# Swapping side chains on a minibinder for an Aeropyrum thioredoxin domain

A proline in a Cys-Pro-Ala-Cys motif is the landmark of this site on a thioredoxin domain-containing protein from Aeropyrum. Around it lie nonpolar side chains, arginines and loops with exposed backbone. The binder is a 74-residue, three-helix miniprotein. Every structure and every shift in binding described here comes from computation, not experiment.

Target sequence: METKVPGPGSQHGIYVYNPEDGGWRLHRVDGGALDPKELGDGVVVVYFDNALCPACRLQDRYWLEVVSKYSGDSRVKFVVVLCDWFSQNCSSKAAAESFNHYRIGASPTIAVFAVKNGEVVYKEYLEGVRPSNIIQLYIDRALKAYTS

Starting binder: QLQEEIAEAMEEALEAFEERYEGFEKEEFDELLASAVEAMQMEEEKNPPVSKEEFFEKLEEEFEEAVEERRRRR

Predicted starting complex, target first:
């Protein structure tokens, strides 16, 4: 399986997966931290990705497996926040502030949010490399919170 | 440069390990590999690799340790 996740060589910023073309669209580079609510109601899965982190290169493969599995479910949105190395080495204000705002201290980290009626009703963090089945478990929990 | 070479080395290692360790079920292989990469990342803070060959050797050592540790628990 090939990885096309924003990574080494990519512009730093916040990317959103577009299921219509199967690619990552640069959502923004400037402005403040990612707000899970800015993408509307649903489950928002955020991958905090460091270009200088070898573990992220493995996480990319598991990440794409999960993205592929949920790409047909419009309730689930996938976001990559890309820096070289946390806020310390990042050319995007939006990405750097996202790392800081969510107090991301491990690489990789995946955050899973559920947003219902404009409010975050589920929030969990997965630190370290996580296989696809573990990521899916948390997405399904977030979906349950979203639909309850 | 070295970060791009390490990314290439990870891809090459994954292909080699999938072939070498094809007897593992996918979920078990993924768990072992994730454990090995996490262990390697902690060791890199002390002894960073200087080449992609050294990266591969270190990852292989960590993978084999993860396999041995799992066998001890079963």
């Amino acid at each position: 399986m090939e990885t096309k996740v924003p990574g080494p060589g990519s512009q730093h910023g916040i990317y959103v997966y577009n299921p219509e073309d199967g690619g990552w669209r640069l959502h923004r580079v400037d402005g403040g931290a990612l707000d899970p609510k800015e993408l509307g109601d649903g489950v928002v899965v955020v991958y905090f990705d460091n270009a200088l982190c070898p573990a992220c290169r493995l996480q990319d493969r598991y990440w794409l497996e999960v993205v592929s599995k949920y790409s047909g479910d419009s309730r689930v949105k996938f976001v990559v926040v890309l820096c070289d190395w946390f806020s310390q080495n990042c050319s995007s204000k939006a990405a750097a502030e996202s790392f800081n705002h969510y107090r991301i201290g491990a690489s990789p980290t995946i955050a899973v949010f559920a947003v219902k009626n404009g409010e975050v009703v589920y929030k969990e963090y997965l630190e370290g490399v996580r296989p696809s089945n573990i990521i899916q478990l948390y997405i399904d929990r977030a979906l349950k919170a979203y639909t309850s | 440069q070295l970060q791009e070479e390490i990314a290439e080395a990870m891809e090459e290692a994954l292909e080699a390990f999938e072939e070498r360790y094809e007897g593992f079920e996918k979920e078990e292989f993924d768990e072992l590999l994730a454990s090995a990469v996490e262990a390697m990342q902690m060791e890199e803070e002390k002894n960073p690799p200087v080449s992609k060959e050294e990266f591969f050797e270190k990852l292989e050592e960590e993978f084999e340790e993860a396999v041995e540790e799992r066998r001890r628990r079963r």

Each round alters the best design so far and is judged against it.

## Ile6→Leu

Q: What happens when binder Ile6, in helix 1, becomes its isomer leucine?

A: Predicted affinity is higher, and the swap is kept. Isoleucine rests against target Pro54, whereas leucine only grazes it. Elsewhere, binder Glu27 gains a hydrogen bond to target Asn133. The local contacts do not explain the gain, though leucine's greater liking for helices may help.

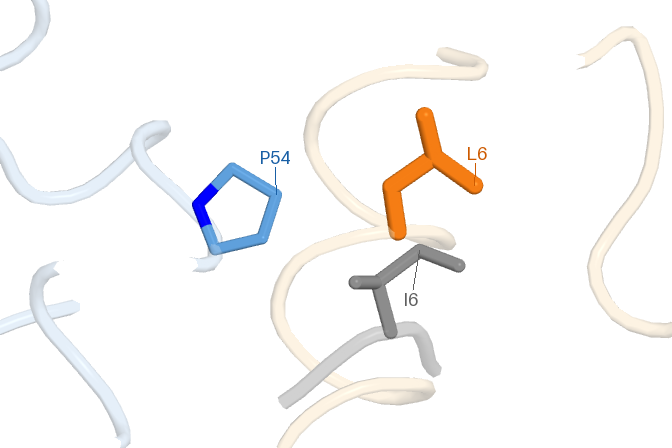
Ile6→Leu beside target Pro54, with the old side chain gray, the new one orange and target residues blue. The close-ups each come from a single predicted structure, whose polar contacts are dashed; the description keeps to bonds found in a majority of the models.

## Leu33→Phe

Q: How does an aromatic ring fare in place of binder Leu33, in helix 2?

A: The modelled interface deteriorates, so leucine stays. Both side chains lie against target Leu58. Binder Met10 now reaches Leu58 too, but binder Phe55 leaves target Pro54 and the Glu27 hydrogen bond disappears. The bulkier ring may unsettle the surrounding fit.

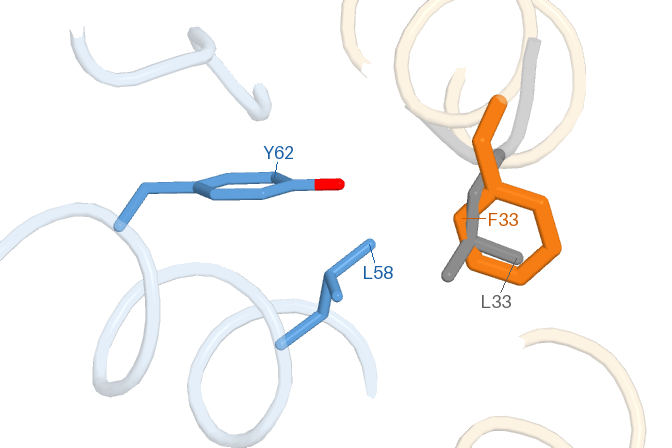
Leu33→Phe with target Leu58 and Tyr62.

## Met10→Leu

Q: Can leucine stand in for binder Met10, in helix 1?

A: Predicted affinity is far lower, and the swap is dropped. Methionine spans target Pro54 and Arg57, while leucine touches only the proline, and Glu27 again loses its hydrogen bond. A slender, flexible chain probably fits this spot better than a branched one.

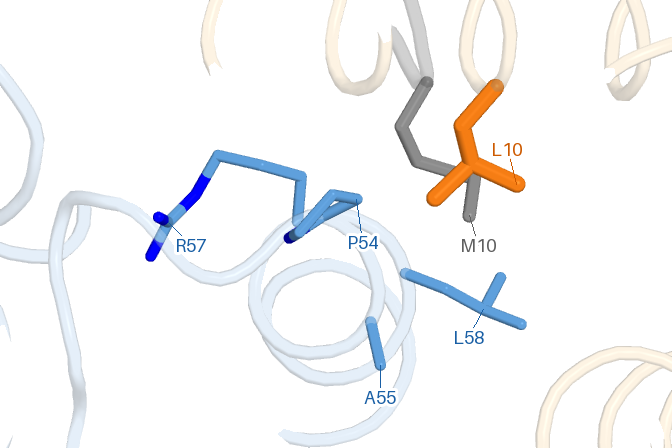
Met10→Leu with target Pro54, Ala55, Arg57 and Leu58.

## Leu14→Ile/Glu15→Asp

Q: What follows from two conservative swaps side by side in helix 1?

A: The modelled interface improves, and both are carried forward. Binder Ile14 meets target Leu58 and Arg61, as leucine did. Glu15 had no lasting contact, but the shorter Asp15 forms a salt bridge with Arg61. That charge pair is a plausible cause, although the swaps are not tested separately.

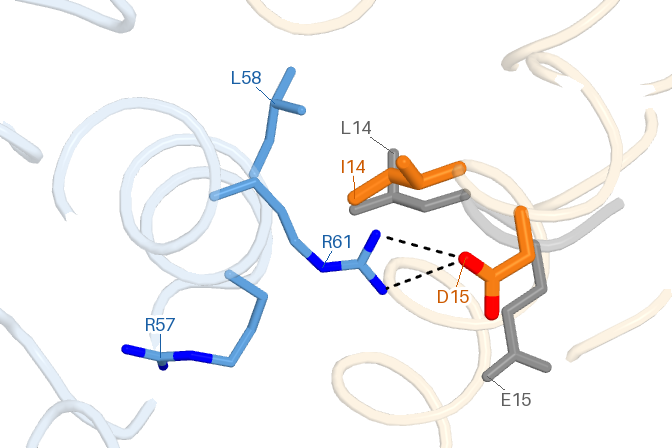
Leu14→Ile/Glu15→Asp with target Arg57, Leu58 and Arg61.

## Glu18→Ala/Glu27→Thr

Q: What if the binder gives up one glutamate in helix 1 and another in helix 2?

A: The pair is predicted to be neutral and is not adopted. Glu18 only brushes target Arg61 at this stage, and alanine has no steady contact. Thr27 loses the hydrogen bond to target Asn133, while binder Glu11 settles against target Arg57. The Asn133 bond thus looks dispensable, and is a weak explanation for earlier outcomes.

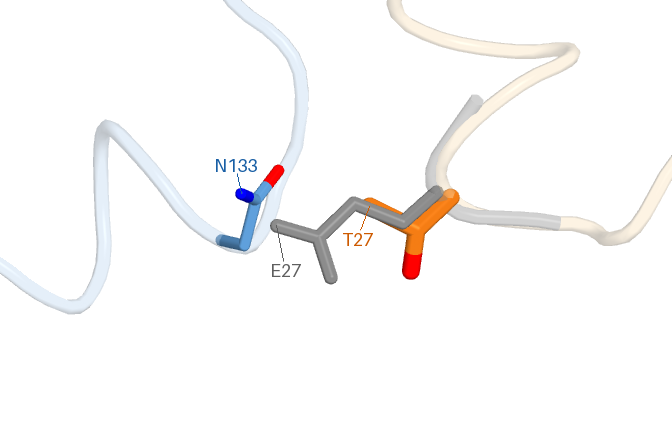
Glu27→Thr beside target Asn133.

## Ala7→Asp/Gln41→Trp

Q: How does the binder respond to an acid in helix 1 and a large ring in helix 2?

A: This combination is predicted to be strongly deleterious and is discarded. Asp7 touches target Arg57, as alanine did, without forming a salt bridge. Trp41 keeps glutamine's hydrogen bond to the backbone of target Ser107 and adds contact with Cys53, Pro54, Ala55 and Trp85. Meanwhile, binder Met10 loses Arg57. Either swap could be responsible, and added contact evidently does not guarantee a better prediction.

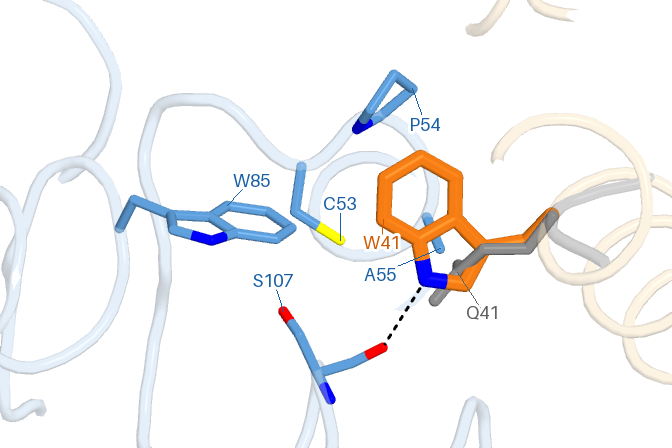
Gln41→Trp with target Cys53, Pro54, Ala55, Trp85 and Ser107.

## Met10→Lys/Val37→Ala

Q: What comes of charging binder position 10 while shrinking position 37, in helix 2?

A: Predicted affinity is much lower, so neither swap stays. Met10 had covered target Pro54 and Arg57, and Val37 had covered Ala55 and Leu58. The variant cannot be placed reliably on the target, leaving its contacts unknown. A positive charge near Arg57 and a gap in the nonpolar packing are both reasonable suspects.

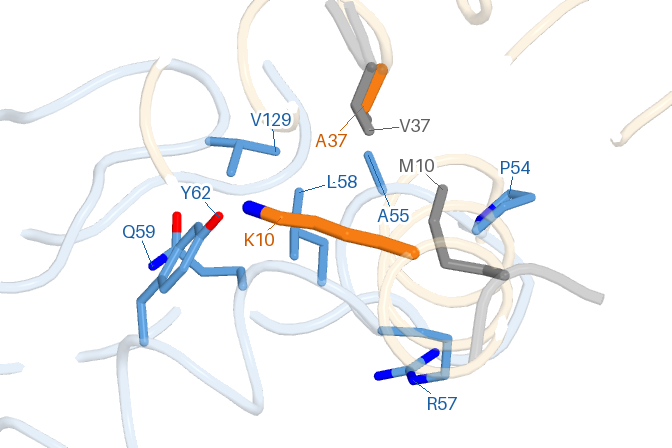
Met10→Lys/Val37→Ala laid onto the earlier design's pose, with target residues including Pro54, Ala55, Arg57 and Leu58.

## Ile14→Leu/Asp15→Gln

Q: What happens if binder position 14 returns to leucine and position 15 becomes an amide?

A: The modelled interface deteriorates, and Ile14 and Asp15 remain. Leucine touches the same target residues, Leu58 and Arg61, but uncharged Gln15 merely skims Arg61. This supports a role for the salt bridge without isolating it.

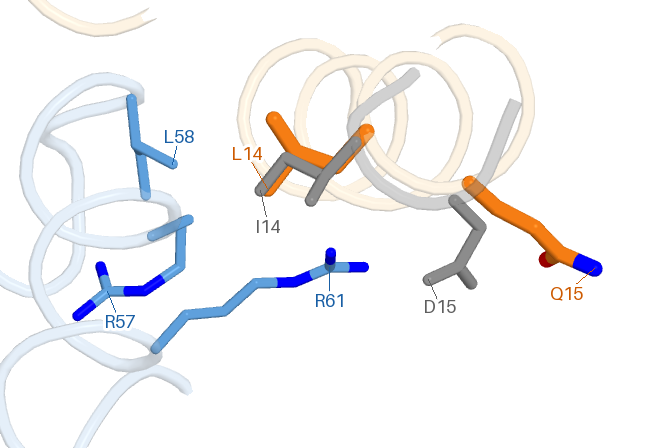
Ile14→Leu/Asp15→Gln with target Arg57, Leu58 and Arg61.

## Ile14→Ala/Asp30→Glu

Q: How does shortening binder position 14 combine with lengthening the acid at position 30, in helix 2?

A: Predicted affinity is lower, and the pair is set aside. Ala14 keeps target Arg61 but no longer reaches Leu58, which binder Met10 now touches. Glu30 trades a backbone hydrogen bond with target Tyr62 for one to the backbone of Ser132, and still sits near the like-charged Glu65. Binder Ala34 also loses target Pro131. Thinner nonpolar packing may be the cost, but either swap could contribute.

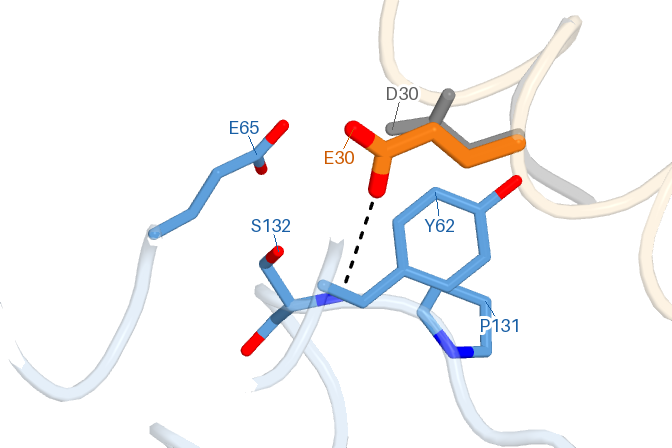
Asp30→Glu with target Tyr62, Glu65, Pro131 and Ser132.

## Ala7→Val

Q: What does a slightly larger nonpolar side chain do at binder position 7?

A: The swap is predicted to be beneficial and joins the best design so far. Alanine touches only target Arg57, while valine also reaches Leu52 and Pro54. Binder Gln3 gains a hydrogen bond to the Leu52 backbone, and Glu11 meets Arg57. Valine's extra methyl groups probably fill nonpolar space beside the proline.

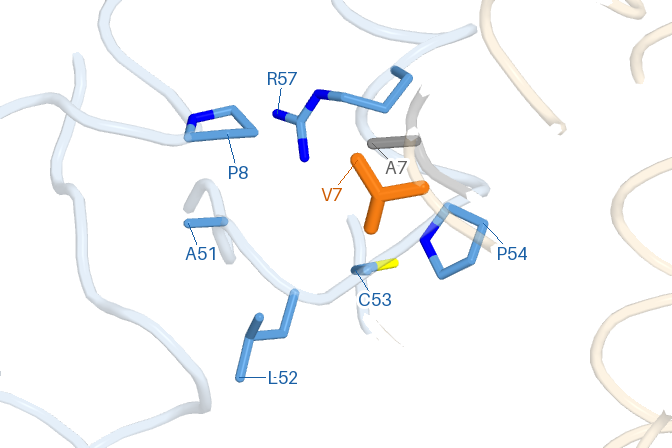
Ala7→Val with target residues including Leu52, Pro54 and Arg57.

## Glu28→Asp/Glu45→Ala

Q: Does trimming two glutamates in binder helix 2 matter?

A: Predicted affinity is essentially unchanged, and the glutamates stay. Neither position holds a steady contact with the target before or after, which likely explains the indifference.

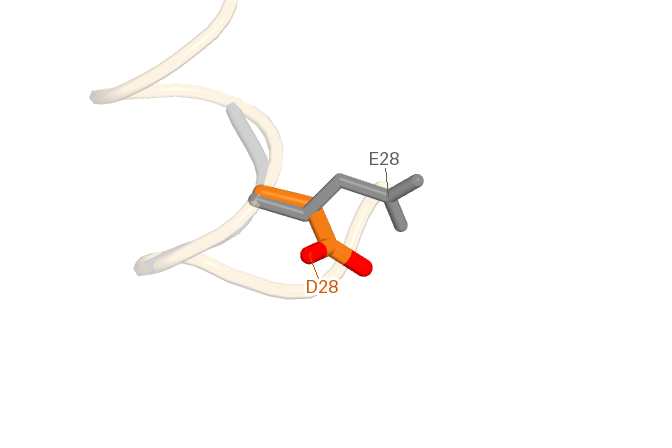
Glu28→Asp, with no target residue close enough to draw.

## Glu22→Ala

Q: What about removing a charge from the loop after binder helix 1?

A: The modelled interface holds level, so the swap is not taken up. Neither glutamate nor alanine engages the target from here.

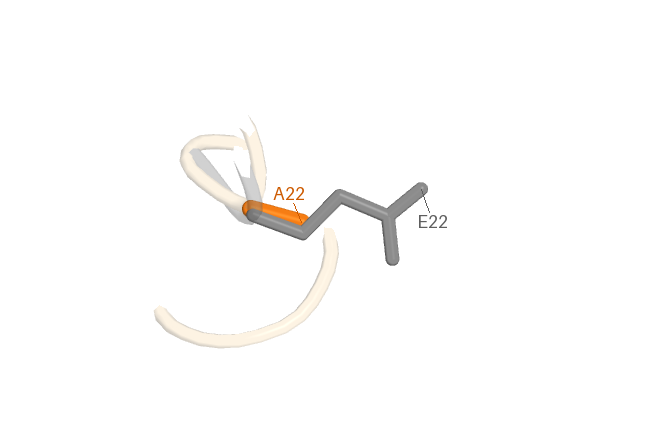
Glu22→Ala, with no target residue near enough to show.

## Glu11→Tyr/Gln41→Trp

Q: How do aromatic rings fare at binder positions 11 and 41 together?

A: They are predicted to be deleterious and are left behind. Tyr11 leans on target Arg57, as glutamate did. Trp41 touches Pro54 but gives up glutamine's contact with Ala55 and its hydrogen bond to the Ser107 backbone. Both rounds containing Trp41 lose ground, hinting that it is too bulky, though it is never tried alone.

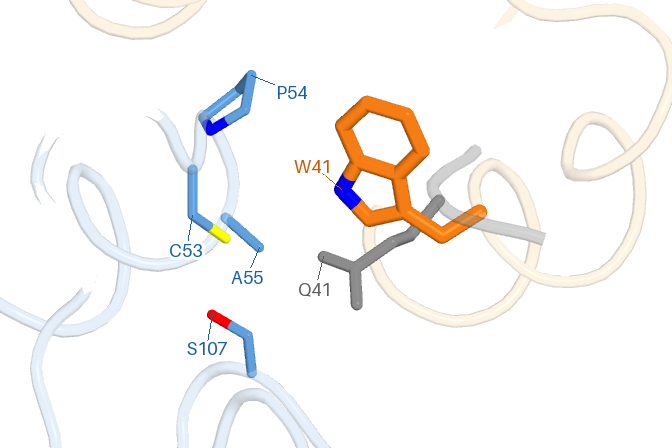
Gln41→Trp with target Cys53, Pro54, Ala55 and Ser107.

## Glu38→Val

Q: What happens when binder Glu38, in helix 2, turns nonpolar?

A: The swap is predicted to be neutral, and glutamate is retained. Glu38 lies against target Gly128 and hydrogen-bonds to the backbone of Val129, whereas valine just brushes Val129. The bond may barely repay the cost of drawing a charged group out of water.

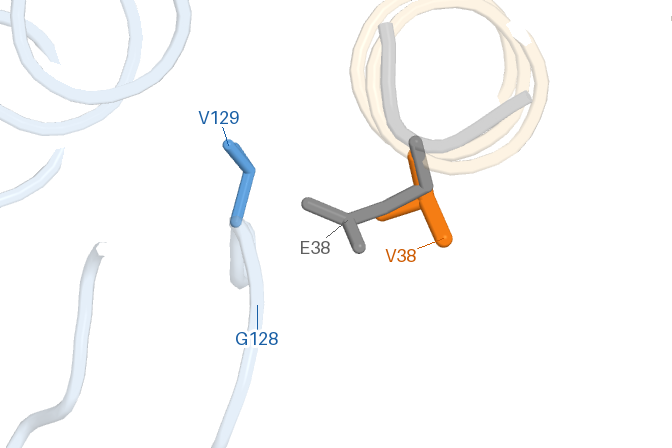
Glu38→Val with target Gly128 and Val129.

## Glu38→Asn/Glu62→Ile

Q: What about an amide at binder position 38, together with isoleucine in helix 3?

A: Predicted affinity is higher, and both swaps are kept. Asn38 preserves the Gly128 contact and the backbone hydrogen bond, and also nestles against target Val129. Binder position 62 has no steady target contact in either form, and Met10 loses Arg57. An uncharged hydrogen-bonding group may suit this loop, but an indirect effect of Ile62 cannot be excluded.

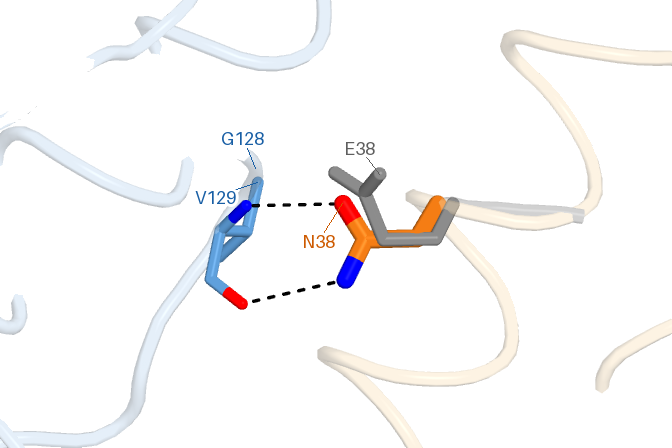
Glu38→Asn with target Gly128 and Val129.

## Glu11→Val/Asp30→Ser

Q: What results from replacing the acids at binder positions 11 and 30?

A: The modelled interface neither improves nor deteriorates, and both acids stay. Val11 keeps the contact with target Arg57. Ser30 still touches target Tyr62 and removes the like-charge pairing with Glu65, but loses the backbone hydrogen bond. These effects may cancel.

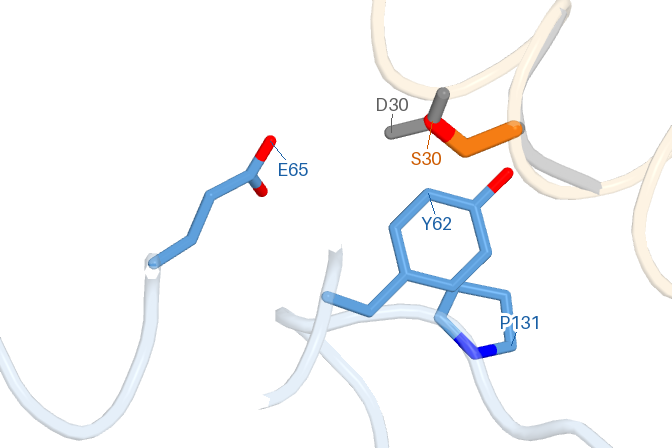
Asp30→Ser with target Tyr62, Glu65 and Pro131.

## What the target wants

The best design overall carries Ile6→Leu/Ala7→Val/Leu14→Ile/Glu15→Asp/Glu38→Asn/Glu62→Ile. Its predicted affinity is far higher than the starting binder's, and its interface is modelled with confidence.

Final binder: QLQEELVEAMEEAIDAFEERYEGFEKEEFDELLASAVNAMQMEEEKNPPVSKEEFFEKLEEIFEEAVEERRRRR

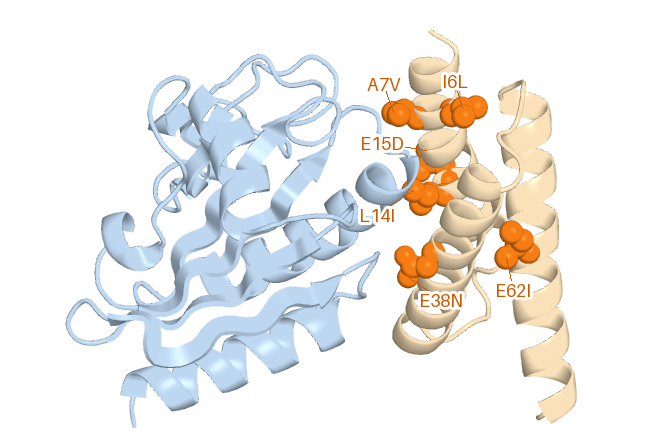
The final complex, with the target pale blue, the binder pale orange and side chains that differ from the start as orange spheres.

The predictions favor closely fitted nonpolar side chains over target Leu52, Pro54, Ala55 and Leu58. On the binder, that means valine at 7, methionine at 10, isoleucine at 14, leucine at 33 and valine at 37, with leucine at 6 on the fringe.

Around this patch, the favored design places acidic Asp15 and Glu18 against target Arg61, and Lys26 against target Glu65. Its uncharged amides, Gln3, Asn38 and Gln41, hydrogen-bond to the target backbone at Leu52, Val129 and Ser107. Several of these choices rest on paired swaps or are never varied.

The predictions argue against leucine at binder position 10 and phenylalanine at 33. Less certainly, they disfavor tryptophan at 41, added charge at 7 or 10, loss of the acid at 15, and alanine at 14 or 37.